Designing a minibinder for a Vibrio cyclic nucleotide-binding domain-containing protein

The surface covered by this binder is built mostly from strands and their connecting loops, with helices contributing as well. It offers exposed hydrophobic side chains, backbone groups available for hydrogen bonding, and a run of acidic residues. It belongs to a cyclic nucleotide-binding domain-containing protein from Vibrio, and the sequence shown may be one domain of that protein.

Target sequence: MGDTFLLHCPHFCGLPQPTQSKIYALAQHRHLTTGELLLASGNRWLTVIWVKSGTLRLFTRDKNKDEHNIAFFSDEDFLWPVTESLRNQPSPFNMETMTPTELWVWSYADFREQFGYEDEWQAFYLPWVEAFQCAKSRGAKSHDASR

The binder has 78 residues, arranged as a long N-terminal loop followed by two helices.

Starting sequence: QNLGLEGVFKPGPPQSPKALKLLRKKVKEVQDKLKEIRKFSPEERKEKKREVFKNLLKDLRKEVEELEKKEEEERRRN

Predicted starting complex, target first:
């Protein structure tokens, strides 16, 4: 029996109940300490992540070993490799914990398989693609690191 | 080789090892603020979290500049 808190994740609430139940049953609960590397640059990002508590960052490291922060994720945030490019290419960024962190994690493959019909999958991922393209446009147009 | 990711994930300014240590300290301090926003609706929490991290990066930038200024002054004296 999984944690009942997961049964109310807002990112899944539009899915049919049987699909939601399968997703929740597959979730792997993880407790991480500060400074744990969830994804190393050069590896593929093949996990779906929901943050219960704590803070993650995405960052790059330049040739001088200086780090460049990209994004922060914290309680109730959901992050996953939305595009095939993010899943199939070496990641340009690292992902690490900034605090003690509690996550629910899925392999992308297992997560994807729970969507039995293509229209269920499309209904789930299209808002994410739209959000991703919006973020891409904002990053490409901005000369300011703030947003 | 252009992977097409540069436009999606635009990195912020470089952070030295000293700046990283300061960042980790500030993130820990922000965790208490994140507890306080739990009383708001999910939509409101998303916006408030964004503002909290935006302010963290602004404060970090200011403190890093001050640290670098002090280090330059010490080099001139030595």
């Amino acid at each position: 029996m999984g944690d009942t808190f997961l049964l109310h994740c807002p990112h899944f609430c539009g899915l049919p109940q049987p699909t939601q139940s399968k997703i929740y049953a597959l979730a792997q609960h993880r407790h991480l300490t500060t400074g744990e590397l969830l994804l190393a640059s050069g590896n593929r990002w093949l996990t779906v992540i929901w943050v219960k508590s704590g803070t993650l960052r995405l960052f790059t490291r330049d040739k001088n070993k200086d780090e460049h922060n990209i994004a922060f994720f914290s309680d109730e945030d959901f992050l996953w490799p939305v595009t095939e490019s993010l899943r199939n290419q070496p990641s340009p960024f690292n992902m690490e914990t900034m605090t003690p962190t509690e996550l629910w994690v899925w392999s992308y493959a297992d997560f994807r398989e729970q969507f039995g019909y293509e229209d269920e999958w499309q209904a789930f991922y299209l808002p994410w693609v739209e959000a991703f393209q919006c973020a891409k446009s904002r990053g490409a147009k901005s000369h300011d690191a703030s947003r | 080789q252009n992977l097409g990711l540069e436009g999606v994930f635009k990195p912020g300014p470089p952070q030295s090892p000293k700046a990283l240590k300061l960042l980790r300290k500030k993130v820990k301090e922000v965790q208490d603020k994140l507890k306080e926003i739990r009383k708001f609706s999910p939509e409101e929490r998303k916006e408030k979290k964004r503002e909290v991290f935006k302010n963290l990066l602004k404060d970090l930038r200011k403190e890093v500049e001050e640290l670098e200024k002090k280090e330059e002054e010490e080099r001139r004296r030595n």

All structures and binding effects described here are computed predictions, with none measured in a laboratory. Each candidate is made from the reference, the best design so far, and ranked against it. Mutations are always in the binder.

1. What happens with proline in place of Leu23 and tyrosine in place of Arg45? The pair is predicted to impair binding. In the reference, Leu23 on the first helix rests against the target's Phe72 and Met98, while Arg45 on the second forms a salt bridge with target Glu76. The candidate cannot be placed reliably, so its contacts are unknown. Proline lacks the backbone hydrogen that a helix uses, making it a plausible cause, but neither mutation is tested alone.

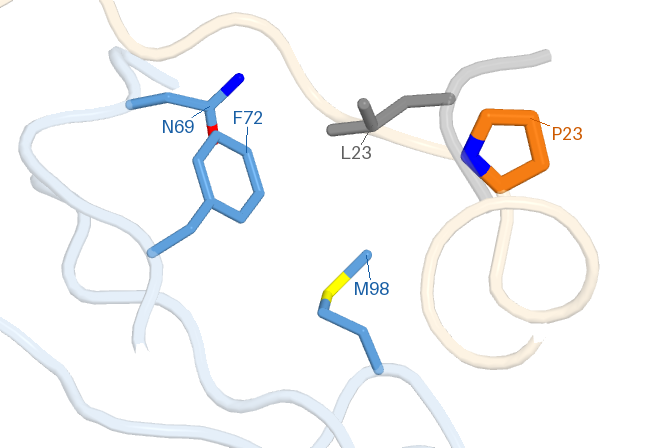
Proline (orange) in place of Leu23 (gray), laid onto the reference pose beside target Asn69, Phe72 and Met98 (blue). Dashes in these pictures mark polar contacts in a single prediction; the description keeps to bonds found in a majority of the models.

2. How does the binder fare with methionine in place of Gly7 and asparagine in place of Lys49? It comes out behind in the prediction, with no dependable pose. Gly7, in the loop, only grazes target Lys136. Lys49, on the second helix, forms a salt bridge with target Asp77 and a hydrogen bond to the backbone of target Asp75. Short, neutral asparagine probably suits this acidic patch less well, though losing glycine's flexibility could also matter.

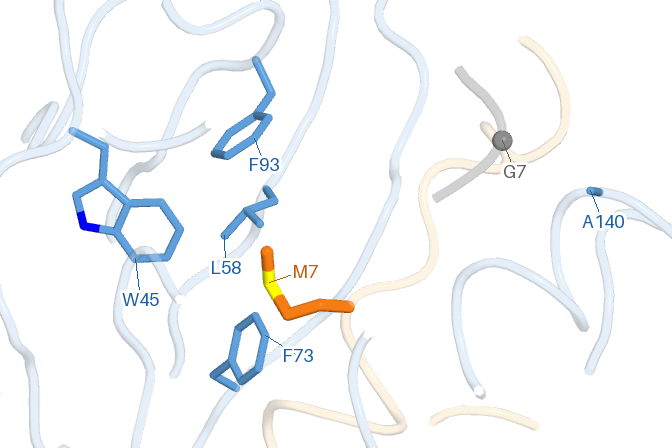
Methionine in place of Gly7, laid onto the reference pose with target Trp45, Leu58, Phe73 and Phe93.

3. What about serine in place of Pro17, with methionine in place of Lys49? This combination is predicted to be damaging, and its position on the target is uncertain. Pro17, early in the first helix, has only a glancing contact with target Asp66. Methionine approximates lysine's length but cannot form its salt bridge. Both replacements of Lys49 remove a positive charge, which suggests that the charge is useful, although each comes with a second mutation.

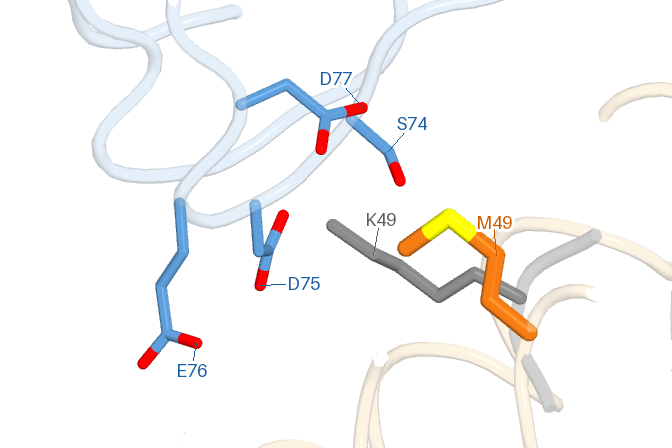
Methionine in place of Lys49, laid onto the reference pose near target Ser74, Asp75, Glu76 and Asp77.

4. Where does a candidate rank with asparagine in place of Pro11 and serine in place of Phe53? It falls behind in the prediction. Pro11 lightly brushes the target around His68 to Ile70, whereas Phe53, on the second helix, sits against target Thr55, Phe72 and Ser74. No trustworthy complex emerges, but a small polar serine would presumably leave much of the ring's space empty.

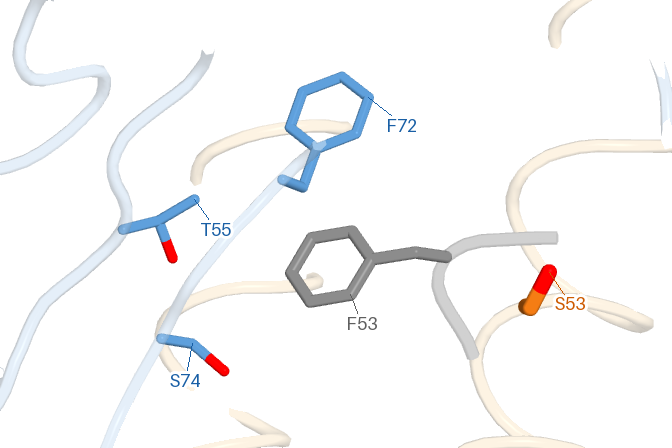
Serine in place of Phe53, laid onto the reference pose with target Thr55, Phe72 and Ser74.

5. What follows from glycine in place of Leu3 and tyrosine in place of Pro13? These loop mutations are predicted to impair binding. Leu3 scarcely reaches target Ser85, Pro13 just skims target Glu67 and His68, and the candidate has no settled pose. The contacts do not explain the result, though both changes could make the loop more flexible.

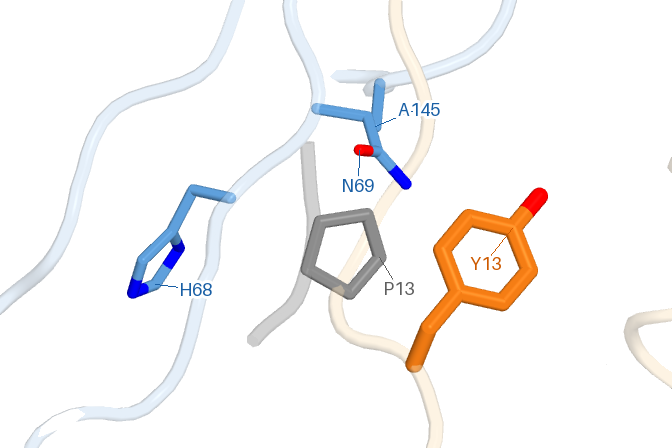
Tyrosine in place of Pro13, laid onto the reference pose near target His68, Asn69 and Ala145.

6. What is the effect of arginine in place of Leu23 and threonine in place of Lys54? The pair is predicted to be damaging, and the modelled placement is unreliable. Lys54, on the second helix, has no consistent partner on the target. Suspicion therefore leans toward position 23, where a charge replaces a hydrophobic side chain beside target Phe72 and Met98, although threonine is also a poor helix former.

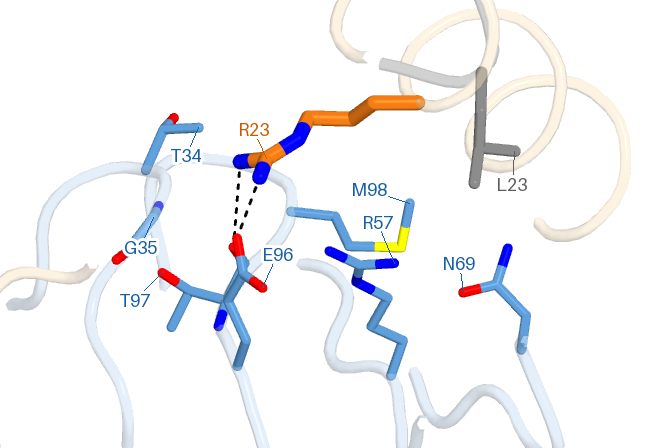
Arginine in place of Leu23, with target Arg57, Asn69, Glu96 and Met98.

7. How do alanine in place of Pro11 and tyrosine in place of Phe53 compare with the reference? They come out behind in the prediction, without a well-defined complex. Tyrosine keeps the aromatic ring but adds a hydroxyl, which may fit poorly among target Thr55, Phe72 and Ser74. Equally, alanine may loosen a loop that proline restrains.

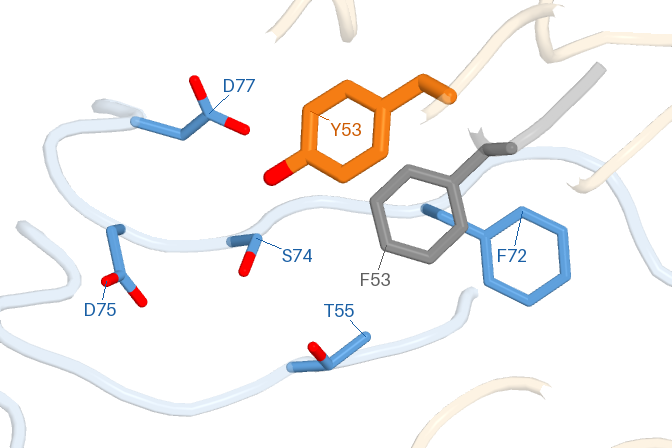
Tyrosine in place of Phe53, with target Thr55, Phe72, Ser74 and Asp77.

8. And valine in place of Leu5, together with histidine in place of Phe53? This is predicted to impair binding. In the reference, Leu5 in the loop lies against target Leu86 and Pro92. Valine has less reach, and histidine offers target Phe72 a smaller, more polar ring. Either could be responsible, and the pose is too uncertain to distinguish them.

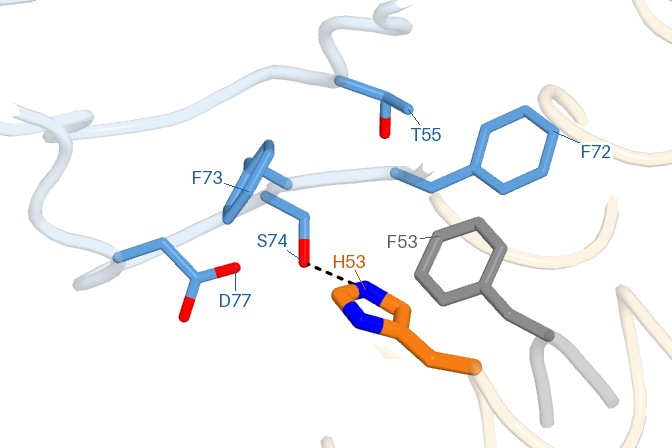
Histidine in place of Phe53, with target Thr55, Phe72, Phe73 and Ser74.

9. What happens with leucine in place of Lys10 and histidine in place of Arg45? The pair is predicted to improve binding greatly, and this candidate becomes the reference. Lys10 hardly meets target His143, but Leu10 makes a backbone-to-backbone hydrogen bond with Ile70 on a target strand. His45 gives up the salt bridge to target Glu76 and finds no steady partner. The pose also shifts: binder Asn2 meets target Phe132, binder Glu6 hydrogen-bonds to target His11 while approaching the like-charged Asp77, and binder Gly12 loses its hydrogen bonds to target His68 and Asn69. The gain may come from this reseating of the loop, but it cannot be assigned to either mutation alone.

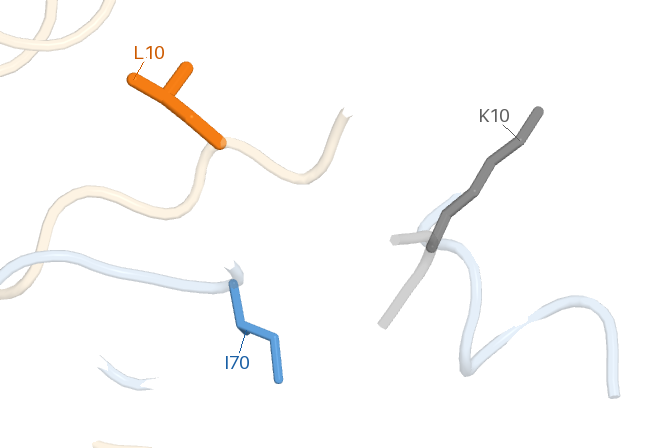
Leucine in place of Lys10 beside target Ile70, with the earlier binder laid onto the new pose.

10. What does valine in place of Pro17 do? It is predicted to be severely damaging, leaving no reliable pose. Proline's faint contact with target Asp66 cannot account for that. Since the candidate with serine here also falls behind, a reasonable inference is that proline shapes the junction between the loop and the first helix.

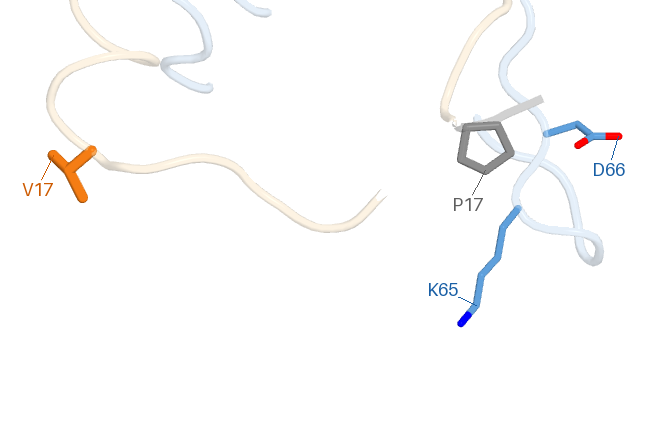
Valine in place of Pro17, laid onto the reference pose beside target Lys65 and Asp66.

11. How does tyrosine in place of Phe9 fare? It comes out ahead in the prediction and is carried forward. Both rings lie against target Ile70 and Ala71, and the added hydroxyl shows no hydrogen bond to the target. Elsewhere, binder Asn2 moves from target Phe132 to Ala135, binder His45 meets target Glu76, and binder Leu10 loses its backbone bond. The site evidently accommodates a more polar ring, but these mixed changes give no clear reason for the gain.

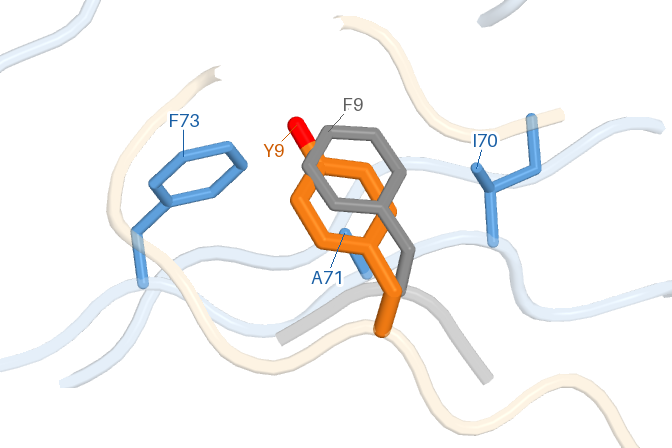
Tyrosine in place of Phe9, with target Ile70, Ala71 and Phe73.

12. What about phenylalanine in place of Arg38? It is predicted to impair binding sharply. Arg38, on the first helix, leans on target Asp75 and forms a salt bridge with it. The candidate cannot be positioned with confidence, and an uncharged aromatic ring is probably a poor partner for this acidic stretch.

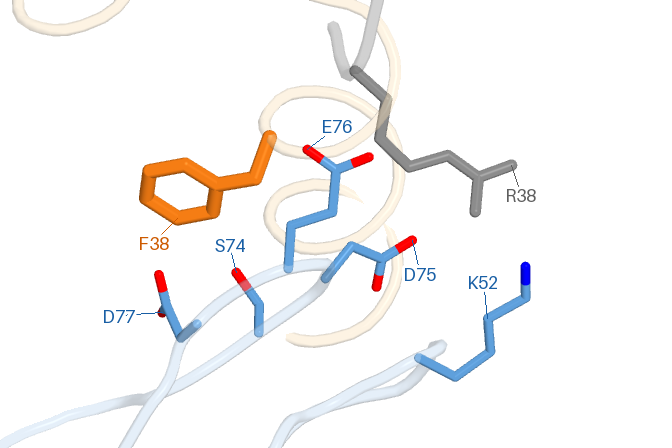
Phenylalanine in place of Arg38, laid onto the reference pose near target Lys52, Asp75, Glu76 and Asp77.

13. Where does histidine in place of Gln31 leave the design? Far behind in the prediction. Gln31, on the first helix, hydrogen-bonds to target Thr55 and touches target Thr99. Histidine contacts the target's Ser53, Gly54 and Thr99 but lacks that bond. Binder Arg38 and His45 also lose packing against the acidic patch, while binder Lys49 gains some. The likely lesson is that a rigid ring cannot put a polar group where flexible glutamine does.

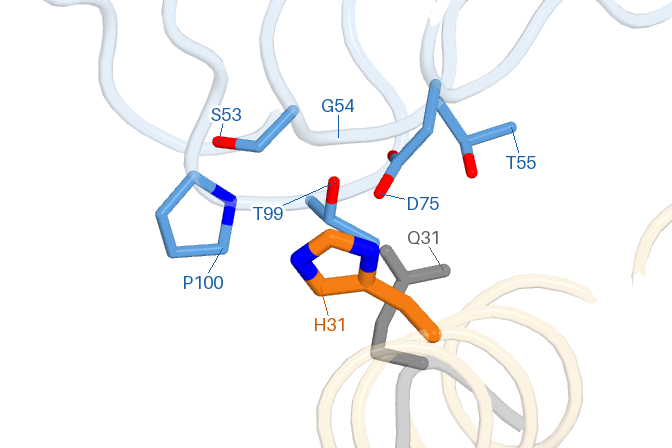
Histidine in place of Gln31, with target Ser53, Gly54, Thr55 and Thr99.

14. What does serine in place of Phe53 do on its own? It is predicted to be highly damaging, and no convincing complex forms. With no accompanying mutation, the loss belongs to position 53. This supports the inference that the binder needs a large side chain against target Thr55, Phe72 and Ser74.

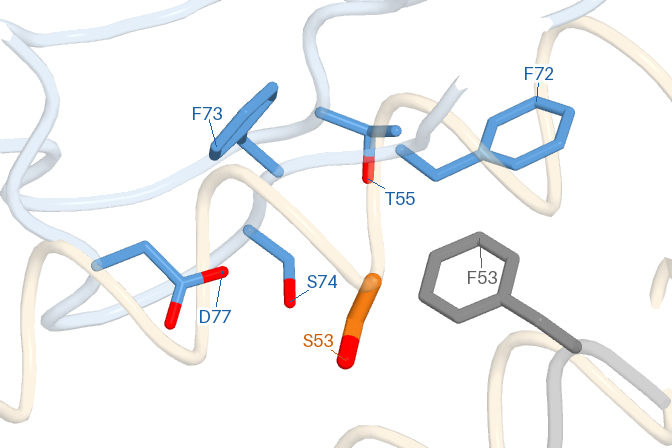
Serine in place of Phe53, laid onto the reference pose with target Thr55, Phe72, Phe73 and Ser74.

15. How does tyrosine in place of Leu3 compare? It is predicted to be tolerated, ranking about level, and the reference keeps its leucine. Leu3 now lies against target Phe93, and tyrosine preserves that contact while also reaching target Leu86. Binder Leu10 regains its backbone bond, but binder Asn2 and Leu5 lose contact with target Ala135 and Trp128, respectively. The gains and losses appear to cancel.

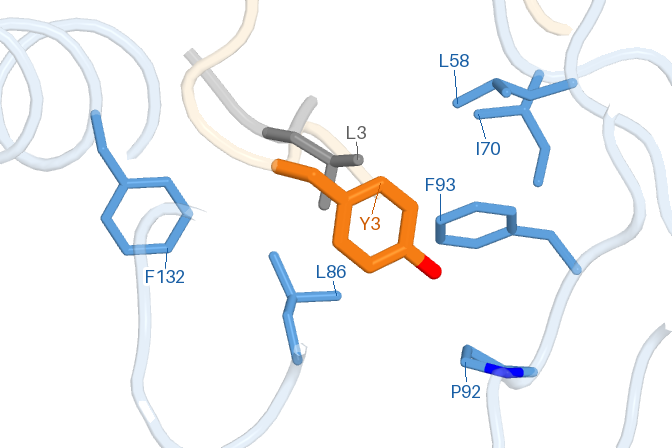
Tyrosine in place of Leu3, with target Leu86, Pro92, Phe93 and Phe132.

16. What comes of valine in place of Leu20 and alanine in place of Lys28? These first-helix mutations are predicted to be advantageous, and both enter the reference. Leu20 only skims target Arg57 and Glu67, whereas valine settles against Glu67. Position 28 remains at the fringe of target Thr99. Binder Leu10 recovers its backbone bond to target Ile70, binder Val27 reaches target Thr99, and binder Lys49 hydrogen-bonds to target Ser74, while binder Arg38, His45 and Phe53 each shed some packing. Smaller side chains may let the helix seat better, though their separate effects are unknown.

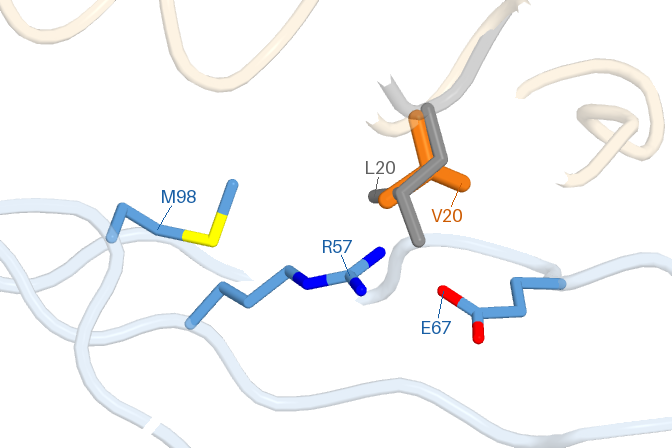
Valine in place of Leu20, with target Arg57, Glu67 and Met98.

17. What happens with lysine in place of Glu6 and leucine in place of Phe53? The candidate comes out far behind in the prediction. Glu6 lies near target Asp77, so reversing its charge might look attractive. Yet it also hydrogen-bonds to the target's His11 and Phe78 backbone, and lysine retains only the contact with target Trp128. Leu53 scarcely reaches target Phe72 and Ser74, where phenylalanine sits against Thr55 and Phe72. Binder Gln31 trades packing on target Thr99 for a hydrogen bond to target Asp75. Both mutated positions lose contacts, so both may contribute.

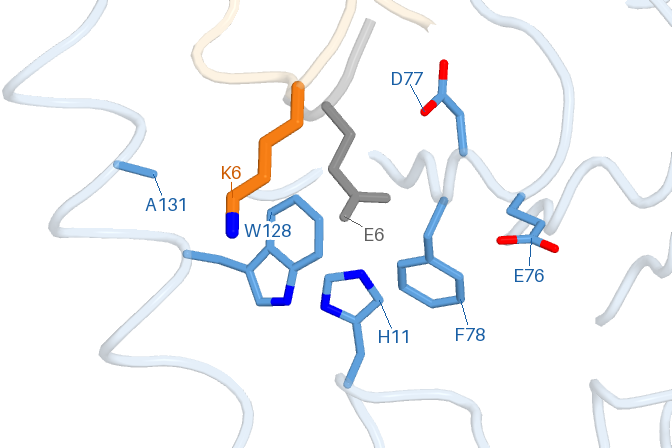
Lysine in place of Glu6, with target His11, Asp77, Phe78 and Trp128.

The best design overall is candidate 16, which is predicted to bind far better than the start. It carries tyrosine in place of Phe9, leucine in place of Lys10, valine in place of Leu20, alanine in place of Lys28 and histidine in place of Arg45.

Final sequence: QNLGLEGVYLPGPPQSPKAVKLLRKKVAEVQDKLKEIRKFSPEEHKEKKREVFKNLLKDLRKEVEELEKKEEEERRRN

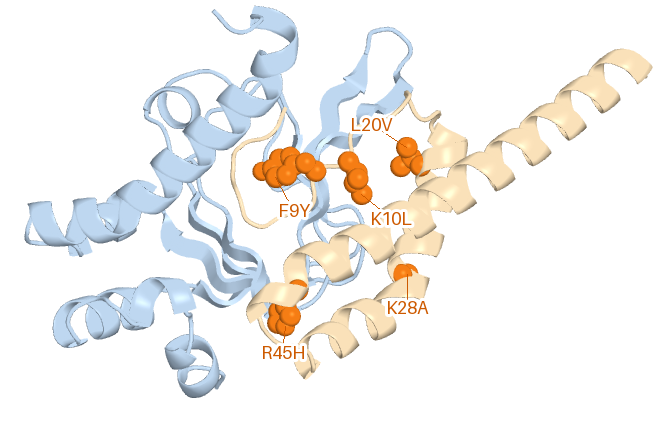
The whole final complex, with the target pale blue, the binder pale orange and the side chains that differ from the start as orange spheres.

What, then, does this target want from a binder? In the loop, the predictions favor backbone pairing with a target strand, joining binder Val8 to target Phe72 and binder Leu10 to target Ile70, with tyrosine between them at position 9. The binder's hydrophobic Leu5 lies among target Trp45, Phe73, Leu79 and Trp128, and its Glu6 supplies hydrogen bonds despite a nearby like charge. Binder position 3 accepts leucine or tyrosine.

On the binder's helices, the predictions favor phenylalanine at 53 against target Thr55 and Phe72, and hydrophobic side chains at 23 and 27 over target Met98. Polar contacts complete the interface: binder Gln31 bonds to target Thr55, and binder Arg24, Arg38 and Lys49 pair with target Glu96, Asp75 and Asp77, respectively. Smaller residues at binder positions 20 and 28 are favored as a pair, and the salt bridge from binder position 45 is dispensable, at least alongside Leu10.

The clearest things to avoid, each predicted from a single mutation, are losing the binder's proline at 17, its glutamine at 31, its arginine at 38 or its ring at 53. Replacing binder Glu6, Leu23 or Lys49 also looks unfavorable, though that evidence comes only from paired mutations.